Designing a minibinder for a Planctomycetota octanoyltransferase

How can a small, acidic protein find a definite place on a surface that mixes positive charge, hydrophobic side chains and exposed backbone? Opposite charges attract without necessarily fixing an orientation, while burying a polar group costs it its hydrogen bonds to water. That is the problem posed here by an octanoyltransferase from a Planctomycetota bacterium. The structures are all computed, and every effect on binding is a judgment drawn from a modelled interface, with nothing measured.

The target sequence: MAELIYSDRGVESYDATLALQQRLVARVLDNPAQAYLLTVEHPPVITLGRAANRLNVLAGEAELAKNGVELHSTTRGGDVTYHGPGQLVAYPILRIDRSGLGVKEYLRRLEEVIIRVLSEFGITGGRIAGLTGVWVDHRKVAAMGVAVRRWVAWHGTALNVCPDMSHFDLIVPCGISDKKVVSMCDLLHRDVTVAEVKPKLVKWMAQLLEFDSVRQVDDERL

The 65-residue starting binder: MSEESEELLDSIKADMIDMAEEAGLDPDDINFSMREITDDTGDPVYEIRAFSDDSDDDLFPVAFS

Predicted complex (target, then binder):
């Protein structure tokens, strides 16, 4: 019976959750049958992935501090992105080859999780061939960035439920445009909370990553 | 590089080629670059990127080790 161990981090700093992910990766490397899912909202932070060009951060450190936005280099794939309150971040930590998946199919499964979640709110999300993420009318509503260590994946996906979309103006390689990203609140023209989206995301994560059960644990036990 | 890391690298390259074909790119025009990155643990981490001669965009950069 495949079990997904779920921890709801609430609001937690990027560094604290990154350290937790690293510990869970080590556990899965030692015990490949274990699988974890974290859900979290981060305080405002810009992260620079492994492929990041520092020039894609338009704001200097003083401007970031003035806006309460931290800057962190991180271990996921990809370029620059933003996390902040109202963005539901999900970190599945598991061996992807347990189901015969490569990285591409794993990312497609994460996309499908988001597509199914959006459908429960009446939003039709889709894919753009050759790109990752979930899109509505060529605007990205969810981003994915992963790292894989000896088949154990970590990092994951970020769904724009209702974050401050103006903070995306602090980054971009080609200029600033809110037309490249969108939130569920923008699409629905109403407030949507992370709390109401979170249970649906957890359900679809378990189903589409092929787990029989979810066991939620206290954060102190991780 | 370990045998597990080589198997993972081969899997990632195959997936990147498959994604390029889905995007309508010629798989023979796909280039890979790889670099080694030292993280806080001191263990080597590898980043691989795929790109086309006709585009500067990455298909999906992945970090692995």
């Amino acid at each position: 019976m495949a079990e997904l161990i779920y921890s709801d981090r609430g609001v937690e700093s990027y560094d604290a959750t990154l350290a937790l992910q690293q510990r869970l990766v080590a556990r899965v490397l030692d015990n490949p049958a274990q699988a974890y899912l974290l859900t979290v909202e981060h305080p405002p932070v810009i992260t620079l992935g492994r492929a990041a060009n520092r020039l894609n951060v338009l704001a200097g450190e003083a401007e970031l501090a003035k806006n309460g936005v931290e800057l962190h280099s991180t271990t996921r794939g990809g370029d620059v992105t933003y996390h902040g309150p109202g963005q539901l971040v999900a970190y599945p930590i598991l061996r992807i080859d347990r189901s015969g998946l490569g990285v591409k199919e794993y990312l497609r499964r994460l996309e499908e999780v988001i597509i199914r979640v959006l459908s429960e709110f009446g939003i039709t999300g889709g894919r753009i061939a050759g790109l990752t993420g979930v899109w509505v009318d060529h605007r990205k509503v969810a981003a994915m960035g992963v790292a894989v260590r000896r088949w154990v994946a970590w990092h994951g996906t970020a769904l724009n439920v209702c974050p401050d979309m103006s903070h995306f103006d602090l980054i971009v390689p080609c200029g600033i445009s809110d037309k490249k990203v969108v939130s569920m609140c923008d699409l629905l023209h109403r407030d949507v909370t992370v709390a109401e989206v979170k249970p649906k995301l957890v359900k679809w994560m378990a189903q589409l990553l092929e787990f029989d059960s979810v066991r939620q644990v206290d954060d102190e036990r991780l | 590089m370990s045998e597990e890391s080589e198997e993972l690298l081969d899997s990632i390259k195959a997936d990147m080629i498959d994604m390029a074909e889905e995007a309508g790119l010629d798989p023979d025009d796909i280039n890979f670059s790889m670099r080694e990155i030292t993280d806080d643990t001191g263990d080597p981490v590898y980043e691989i990127r795929a790109f086309s001669d006709d585009s500067d965009d990455d298909l999906f950069p992945v970090a692995f080790s």

The starting binder is the first working design, and the model cannot place it reliably on the target. All mutations are in the binder.

Design 1. Could E4M and A63N together cost the binder some of its grip on the target?

Prediction: Yes, the grip loosens. Position 4, in the first helix, trades a charge for a hydrophobic chain, while position 63, in the third strand, gains a polar amide. Neither version has a dependable placement, so no contact explains the decline. Both mutations are dropped.

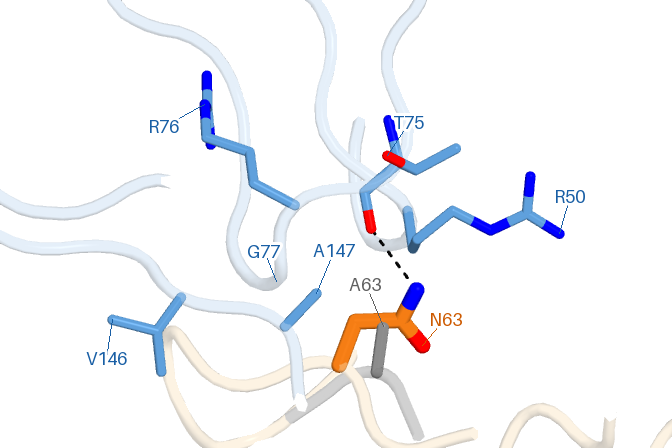
A63N beside target Arg50, Arg76, Gly77 and Ala147, with the old side chain in gray, the new one in orange and target residues in blue. The close-ups each come from a single predicted structure, whose polar contacts are dashed; the description keeps to bonds found in a majority of the models.

Design 2. Determine whether binding rises after T41G.

Prediction: No, it stays about flat. Glycine makes this binder loop more flexible, but the position of the binder on the target remains uncertain. Thr41 stays.

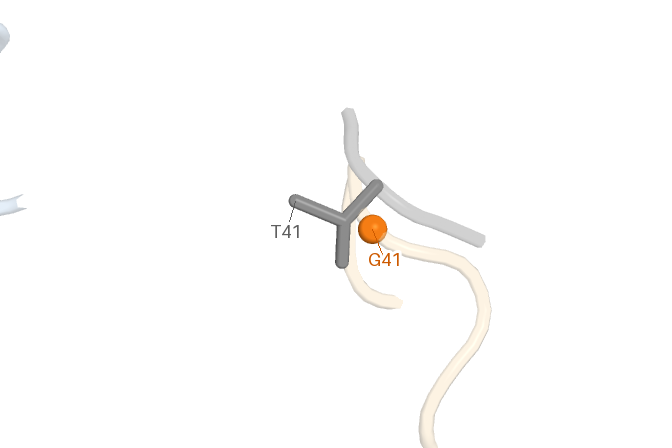
T41G, with no target residue near enough to draw.

Design 3. Explain what E47L and P61N do to binding.

Prediction: They enhance it, and the binder now takes a definite position. Leu47, in its second strand, rests against target Arg50 and Ala51. Asn61, in its third strand, hydrogen bonds to the backbone of target Gly78. Leucine can cover the hydrocarbon stem of an arginine, and asparagine offers a polar group that proline lacks. Either or both could account for the gain, and the pair enters the working design.

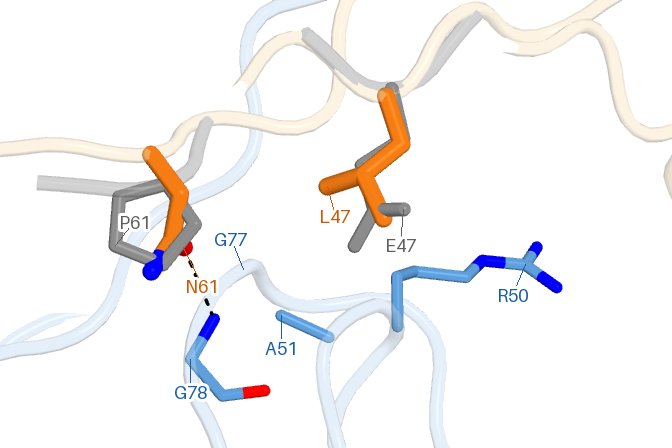
P61N and E47L with target Arg50, Ala51, Gly77 and Gly78.

Design 4. How do E7W and S65Q change affinity for the target?

Prediction: They probably lower it. Binder Glu7, in the first helix, only grazes target Trp151, while Ser65, ending the third strand, bonds backbone to backbone with target Val148 and Arg150. With both side chains enlarged, the model no longer settles on a placement. Crowding is possible, but cannot be pinned on either mutation. Neither is kept.

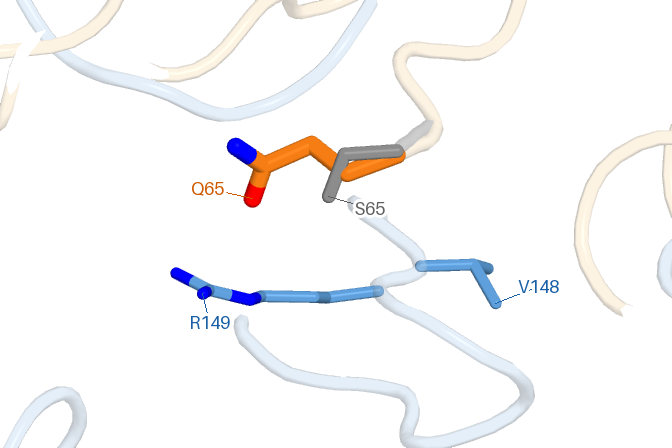
S65Q beside target Val148 and Arg149.

Design 5. Do D43W and D56L bring about stronger binding than that of the working design?

Prediction: No, binding roughly matches it. Binder Asp43, in a loop, forms a salt bridge with target Arg149, and tryptophan instead lies against that arginine, perhaps a fair exchange. Loop position 56 has no lasting target contact either way. Binder Asn61 also picks up target Ala51, to no evident benefit. The working design stands.

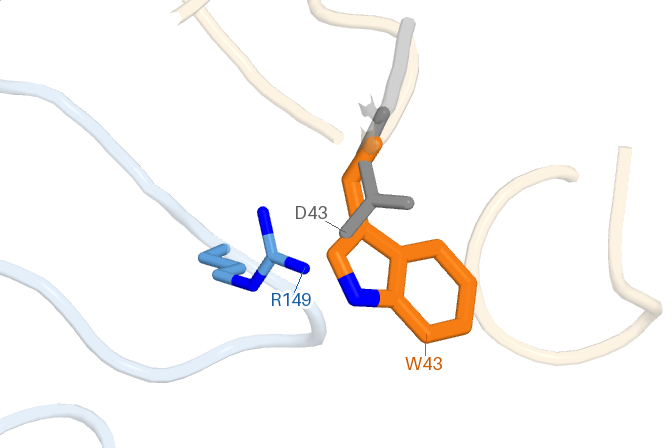
D43W next to target Arg149.

Design 6. Could S65G weaken the binder's hold?

Prediction: No, the hold stays much as before. Glycine keeps the hydrogen bonds that Ser65 makes with target Val148 and Arg150. These run between backbones, so they can survive the loss of a side chain. With nothing gained, Ser65 remains.

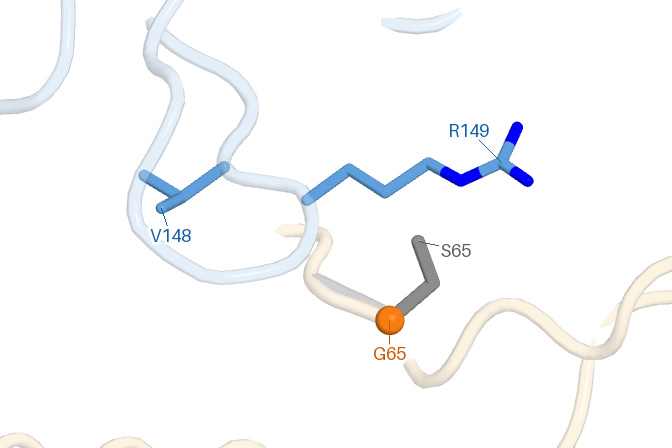
S65G alongside target Val148 and Arg149.

Design 7. Determine whether binding rises after A63P.

Prediction: Yes, it rises. Binder Ala63 touches target Arg50 and shares a backbone hydrogen bond with Val148. Proline preserves both and also reaches target Arg76, Gly77 and Ala147. Its ring seems to fill this recess more fully and may stiffen the strand, while its carbonyl can still accept a hydrogen bond. Pro63 joins the working design.

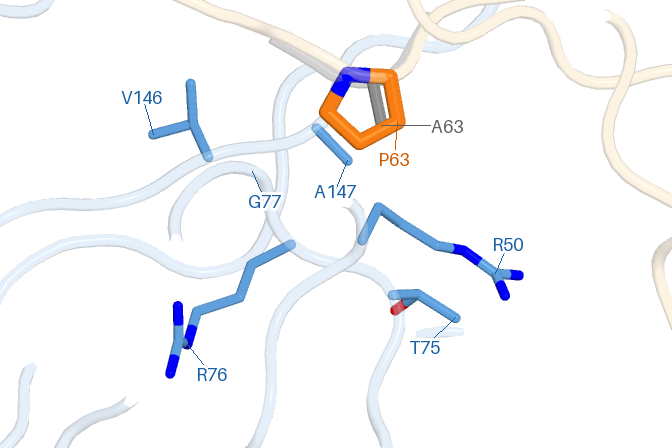
A63P among target Arg50, Arg76, Gly77 and Ala147.

Design 8. Explain what L59E and P63E do to binding.

Prediction: They impair it. Within the third strand, Leu59 only brushes target Gly130, whereas Pro63 is nestled among target Arg50, Arg76, Gly77 and Ala147. With glutamates at both, the placement becomes unreliable. Burying a carboxylate at 63 may be costly even near arginines, though L59E could share the blame. Both are discarded.

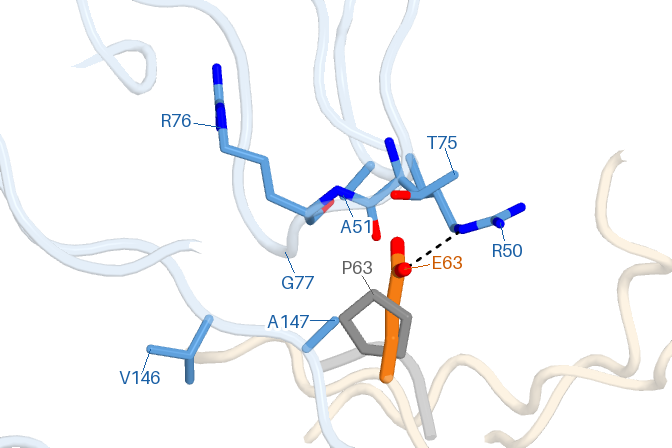
P63E with target Arg50, Arg76, Gly77 and Ala147.

Design 9. How does L8A change affinity?

Prediction: It probably lowers it a great deal. Binder Leu8 extends from the first helix onto target Val148 and Trp151. Alanine is likely too short to cover this hydrophobic patch, and the model loses its fix on the binder. This lone mutation marks Leu8 as a probable anchor, and the leucine is retained.

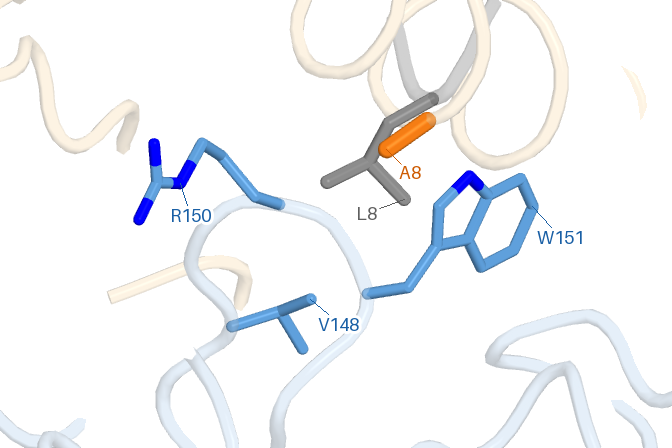
L8A facing target Val148, Arg150 and Trp151.

Design 10. Does T38K yield stronger binding than the working design has?

Prediction: Yes, stronger binding results. Neither threonine nor lysine at this loop position keeps steady contact with the target. The binder shifts, and its Asp43 loses the salt bridge to target Arg149. The contacts do not explain the gain, but Lys38 is carried forward.

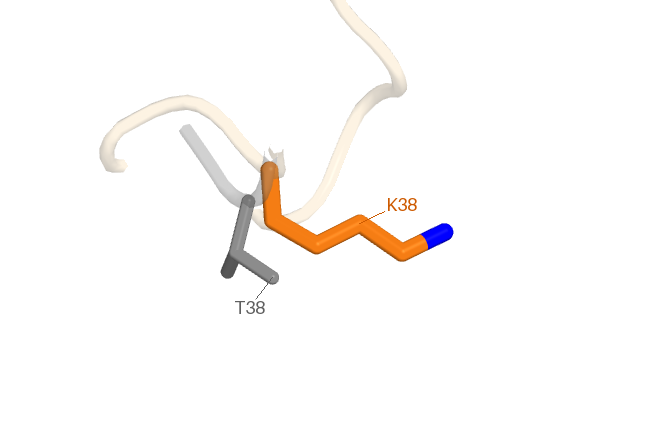
T38K, with no target residue within drawing range.

Design 11. Could E7K and V62L cost the binder some grip?

Prediction: No, the grip tightens. Lys7 gives up the faint touch of Glu7 on target Trp151. In the third strand, Val62 meets only target Val146, while the longer Leu62 spans Val103, Val146 and Val148. The binder shifts again, bringing its Phe60 against target Gly130. Binder Glu4 loses its salt bridge to target Arg95 and its contact with Trp151, and binder Ile12 leaves target Val103. Better coverage of the valines is a plausible cause, although V62L is not tested alone. Both mutations are adopted.

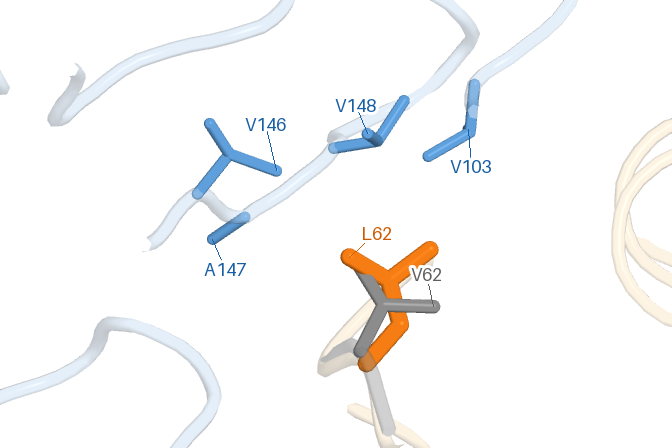
V62L against target Val103, Val146, Ala147 and Val148.

Design 12. Determine whether binding rises after D15K and I37M.

Prediction: No, it falls sharply. Binder Asp15, in the first helix, hydrogen bonds to the backbone of target Val103 and Lys104 and lies against Lys104. Binder Ile37, in the first strand, leans on target Arg50. The variant has no trustworthy placement. Lysine cannot accept hydrogen bonds as aspartate does and may repel Lys104, though the methionine could also contribute. Neither is taken up.

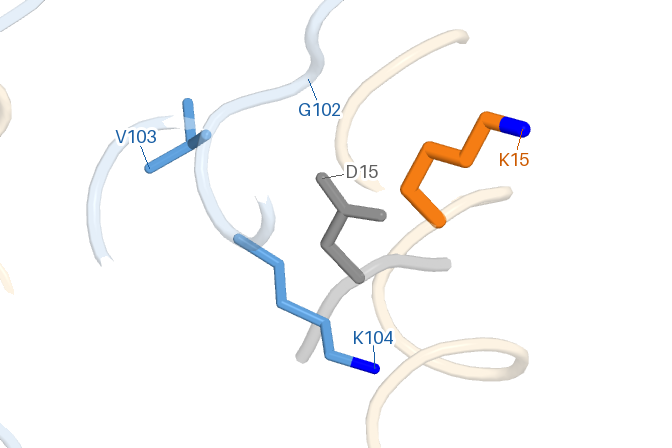
D15K near target Gly102, Val103 and Lys104, with the variant laid onto the earlier design's pose.

Design 13. Explain what D15S alone does to binding.

Prediction: It impairs it severely. Serine still touches target Lys104 and bonds to its backbone, but the bond to Val103 disappears and the binder sits differently. A carboxylate suits the exposed backbone NH groups at the start of a target helix, and neither a short hydroxyl nor a positive charge appears able to replace it. Asp15 stays.

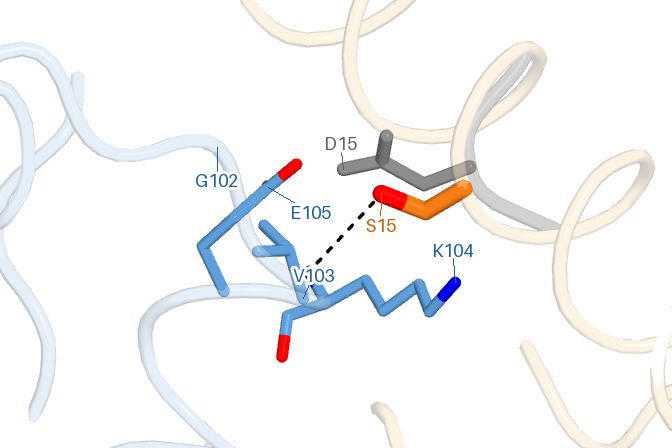
D15S beside target Gly102, Val103, Lys104 and Glu105.

Design 14. How does S65G change affinity in the current working design?

Prediction: It probably lowers it greatly. The binder adopts another pose, in which the backbone of Gly65 bonds to target Tyr14 and His155, and the pairing with Val148 and Arg150 is gone. The same mutation is neutral in design 6, so serine is not always required. The contacts do not reveal why the intervening mutations make glycine costly, and Ser65 is kept.

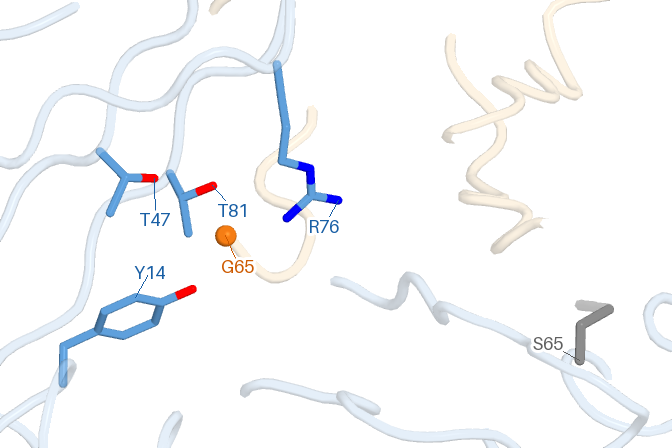
S65G with target Tyr14, Thr47, Arg76 and Thr81, the old binder laid onto the new pose.

Design 15. Do E22D and L62M make the binder bind more strongly?

Prediction: No, binding weakens. In the first helix, Asp22 preserves the salt bridge from Glu22 to target Lys104. Met62 touches target Val146 and Ala147 but misses Val103 and Val148, which Leu62 covers, and binder Phe64 also loses Val148. Branched leucine may fit the valines better than slender methionine, although the shorter acid could matter too. The working design is unchanged.

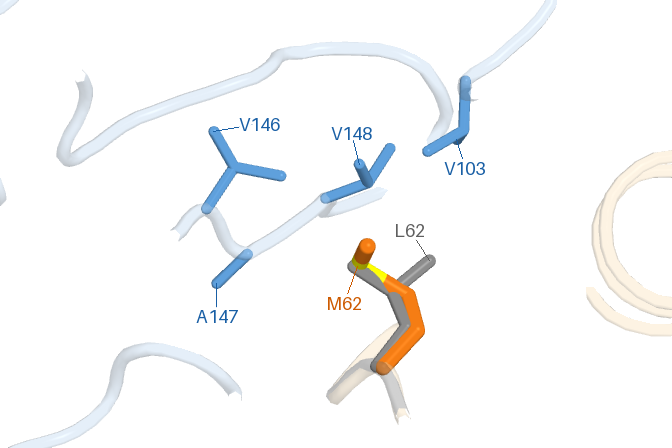
L62M among target Val103, Val146, Ala147 and Val148.

Design 16. Could D18F and N61D loosen the binder's grip?

Prediction: Yes, it loosens considerably. Helix position 18 lies against target Lys104 as either residue. Asp61 keeps the contact of Asn61 with target Ala51 and its hydrogen bond to the Gly78 backbone, and adds Gly77, while binder Phe60 loses target Gly130. These small changes hardly explain so large a drop. Removing an acid beside Lys104 or partly burying one at 61 might be responsible. Both mutations are set aside.

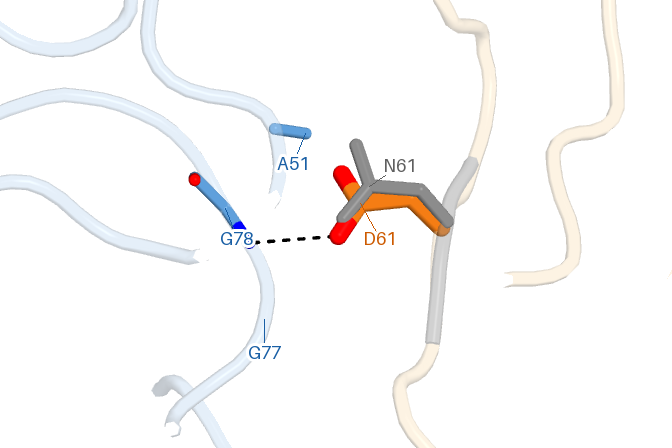
N61D next to target Ala51, Gly77 and Gly78.

Design 17. Determine whether binding rises after D43E.

Prediction: No, it stays roughly level. Binder Asp43 has no persistent target contact at this stage, and the longer glutamate finds none either. With the charge also unchanged, little effect is a reasonable result. Asp43 remains.

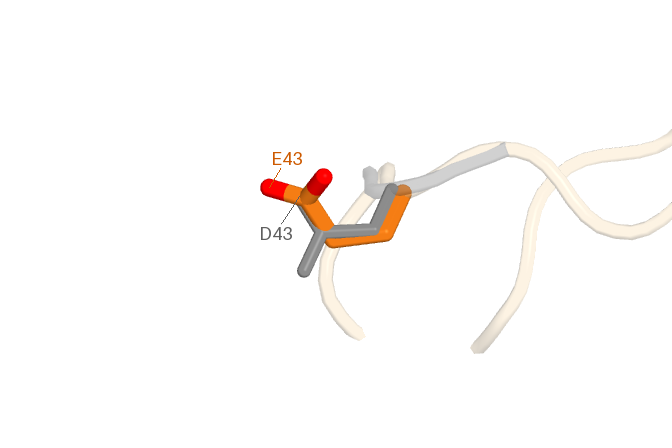
D43E, with no target residue close enough to show.

Design 18. Explain what D10N and M16F do to binding.

Prediction: They enhance it. Both lie in the first helix, and neither position engages the target steadily before or after. Removing a charge or adding an aromatic ring might steady the binder's own fold, but the contacts leave the gain unexplained. Both are kept.

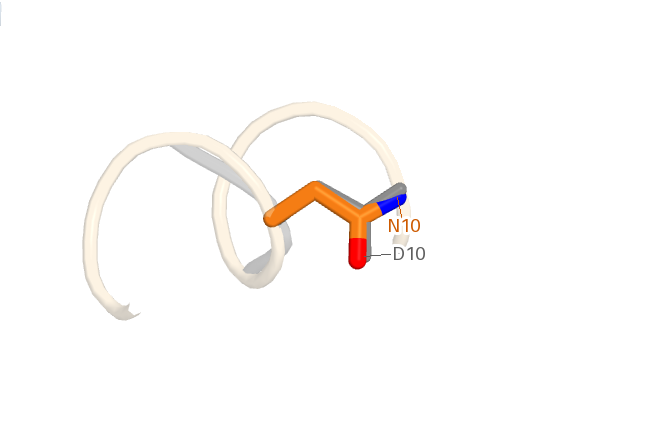
D10N, with no target residue near enough to appear.

Design 18 is the best overall, with a confidently modelled interface and far better predicted binding than the start. It carries E7K, D10N, M16F, T38K, E47L, P61N, V62L and A63P.

Its sequence: MSEESEKLLNSIKADFIDMAEEAGLDPDDINFSMREIKDDTGDPVYLIRAFSDDSDDDLFNLPFS

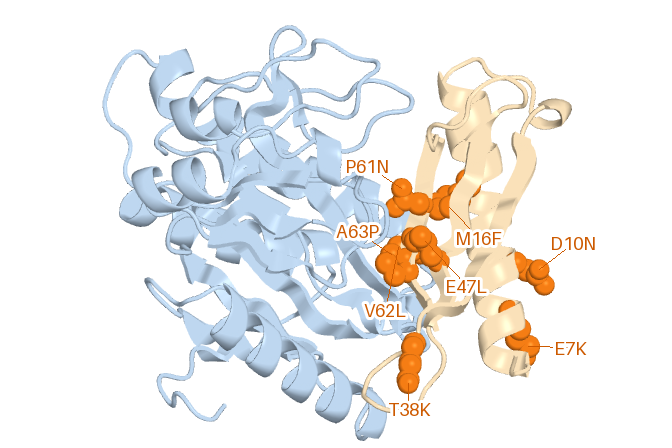
The whole final complex, with the target in pale blue, the binder in pale orange and side chains that differ from the start as orange spheres.

What, then, does this target want? The predictions favor a binder strand that pairs with the target's backbone at Val148 and Arg150, here through Pro63 and Ser65. Along that strand they favor a compact proline at 63, leucine at 62 over the target's valines, and a neutral amide at 61 for the Gly78 backbone. Binder Phe60 meets target Gly130, while hydrophobic Ile37 and Leu47 cover target Arg50. Support for the choices at 37, 47, 61 and 62 comes only from paired mutations.

On the binder's helix, the predictions most clearly favor a large hydrophobic residue at 8, against target Val148 and Trp151, and aspartate at 15, for the backbone of target Val103 and Lys104. Binder Asp18 and Met19 also flank that lysine, and Glu22 forms salt bridges with it and target Arg108. The salt bridge from binder Asp43 to target Arg149 returns in the final model but appears dispensable.

The predictions argue against shrinking Leu8, replacing Asp15 or putting glycine at 65 in the developed interface. More tentatively, they disfavor acids at 61 and 63, despite the positive charge nearby.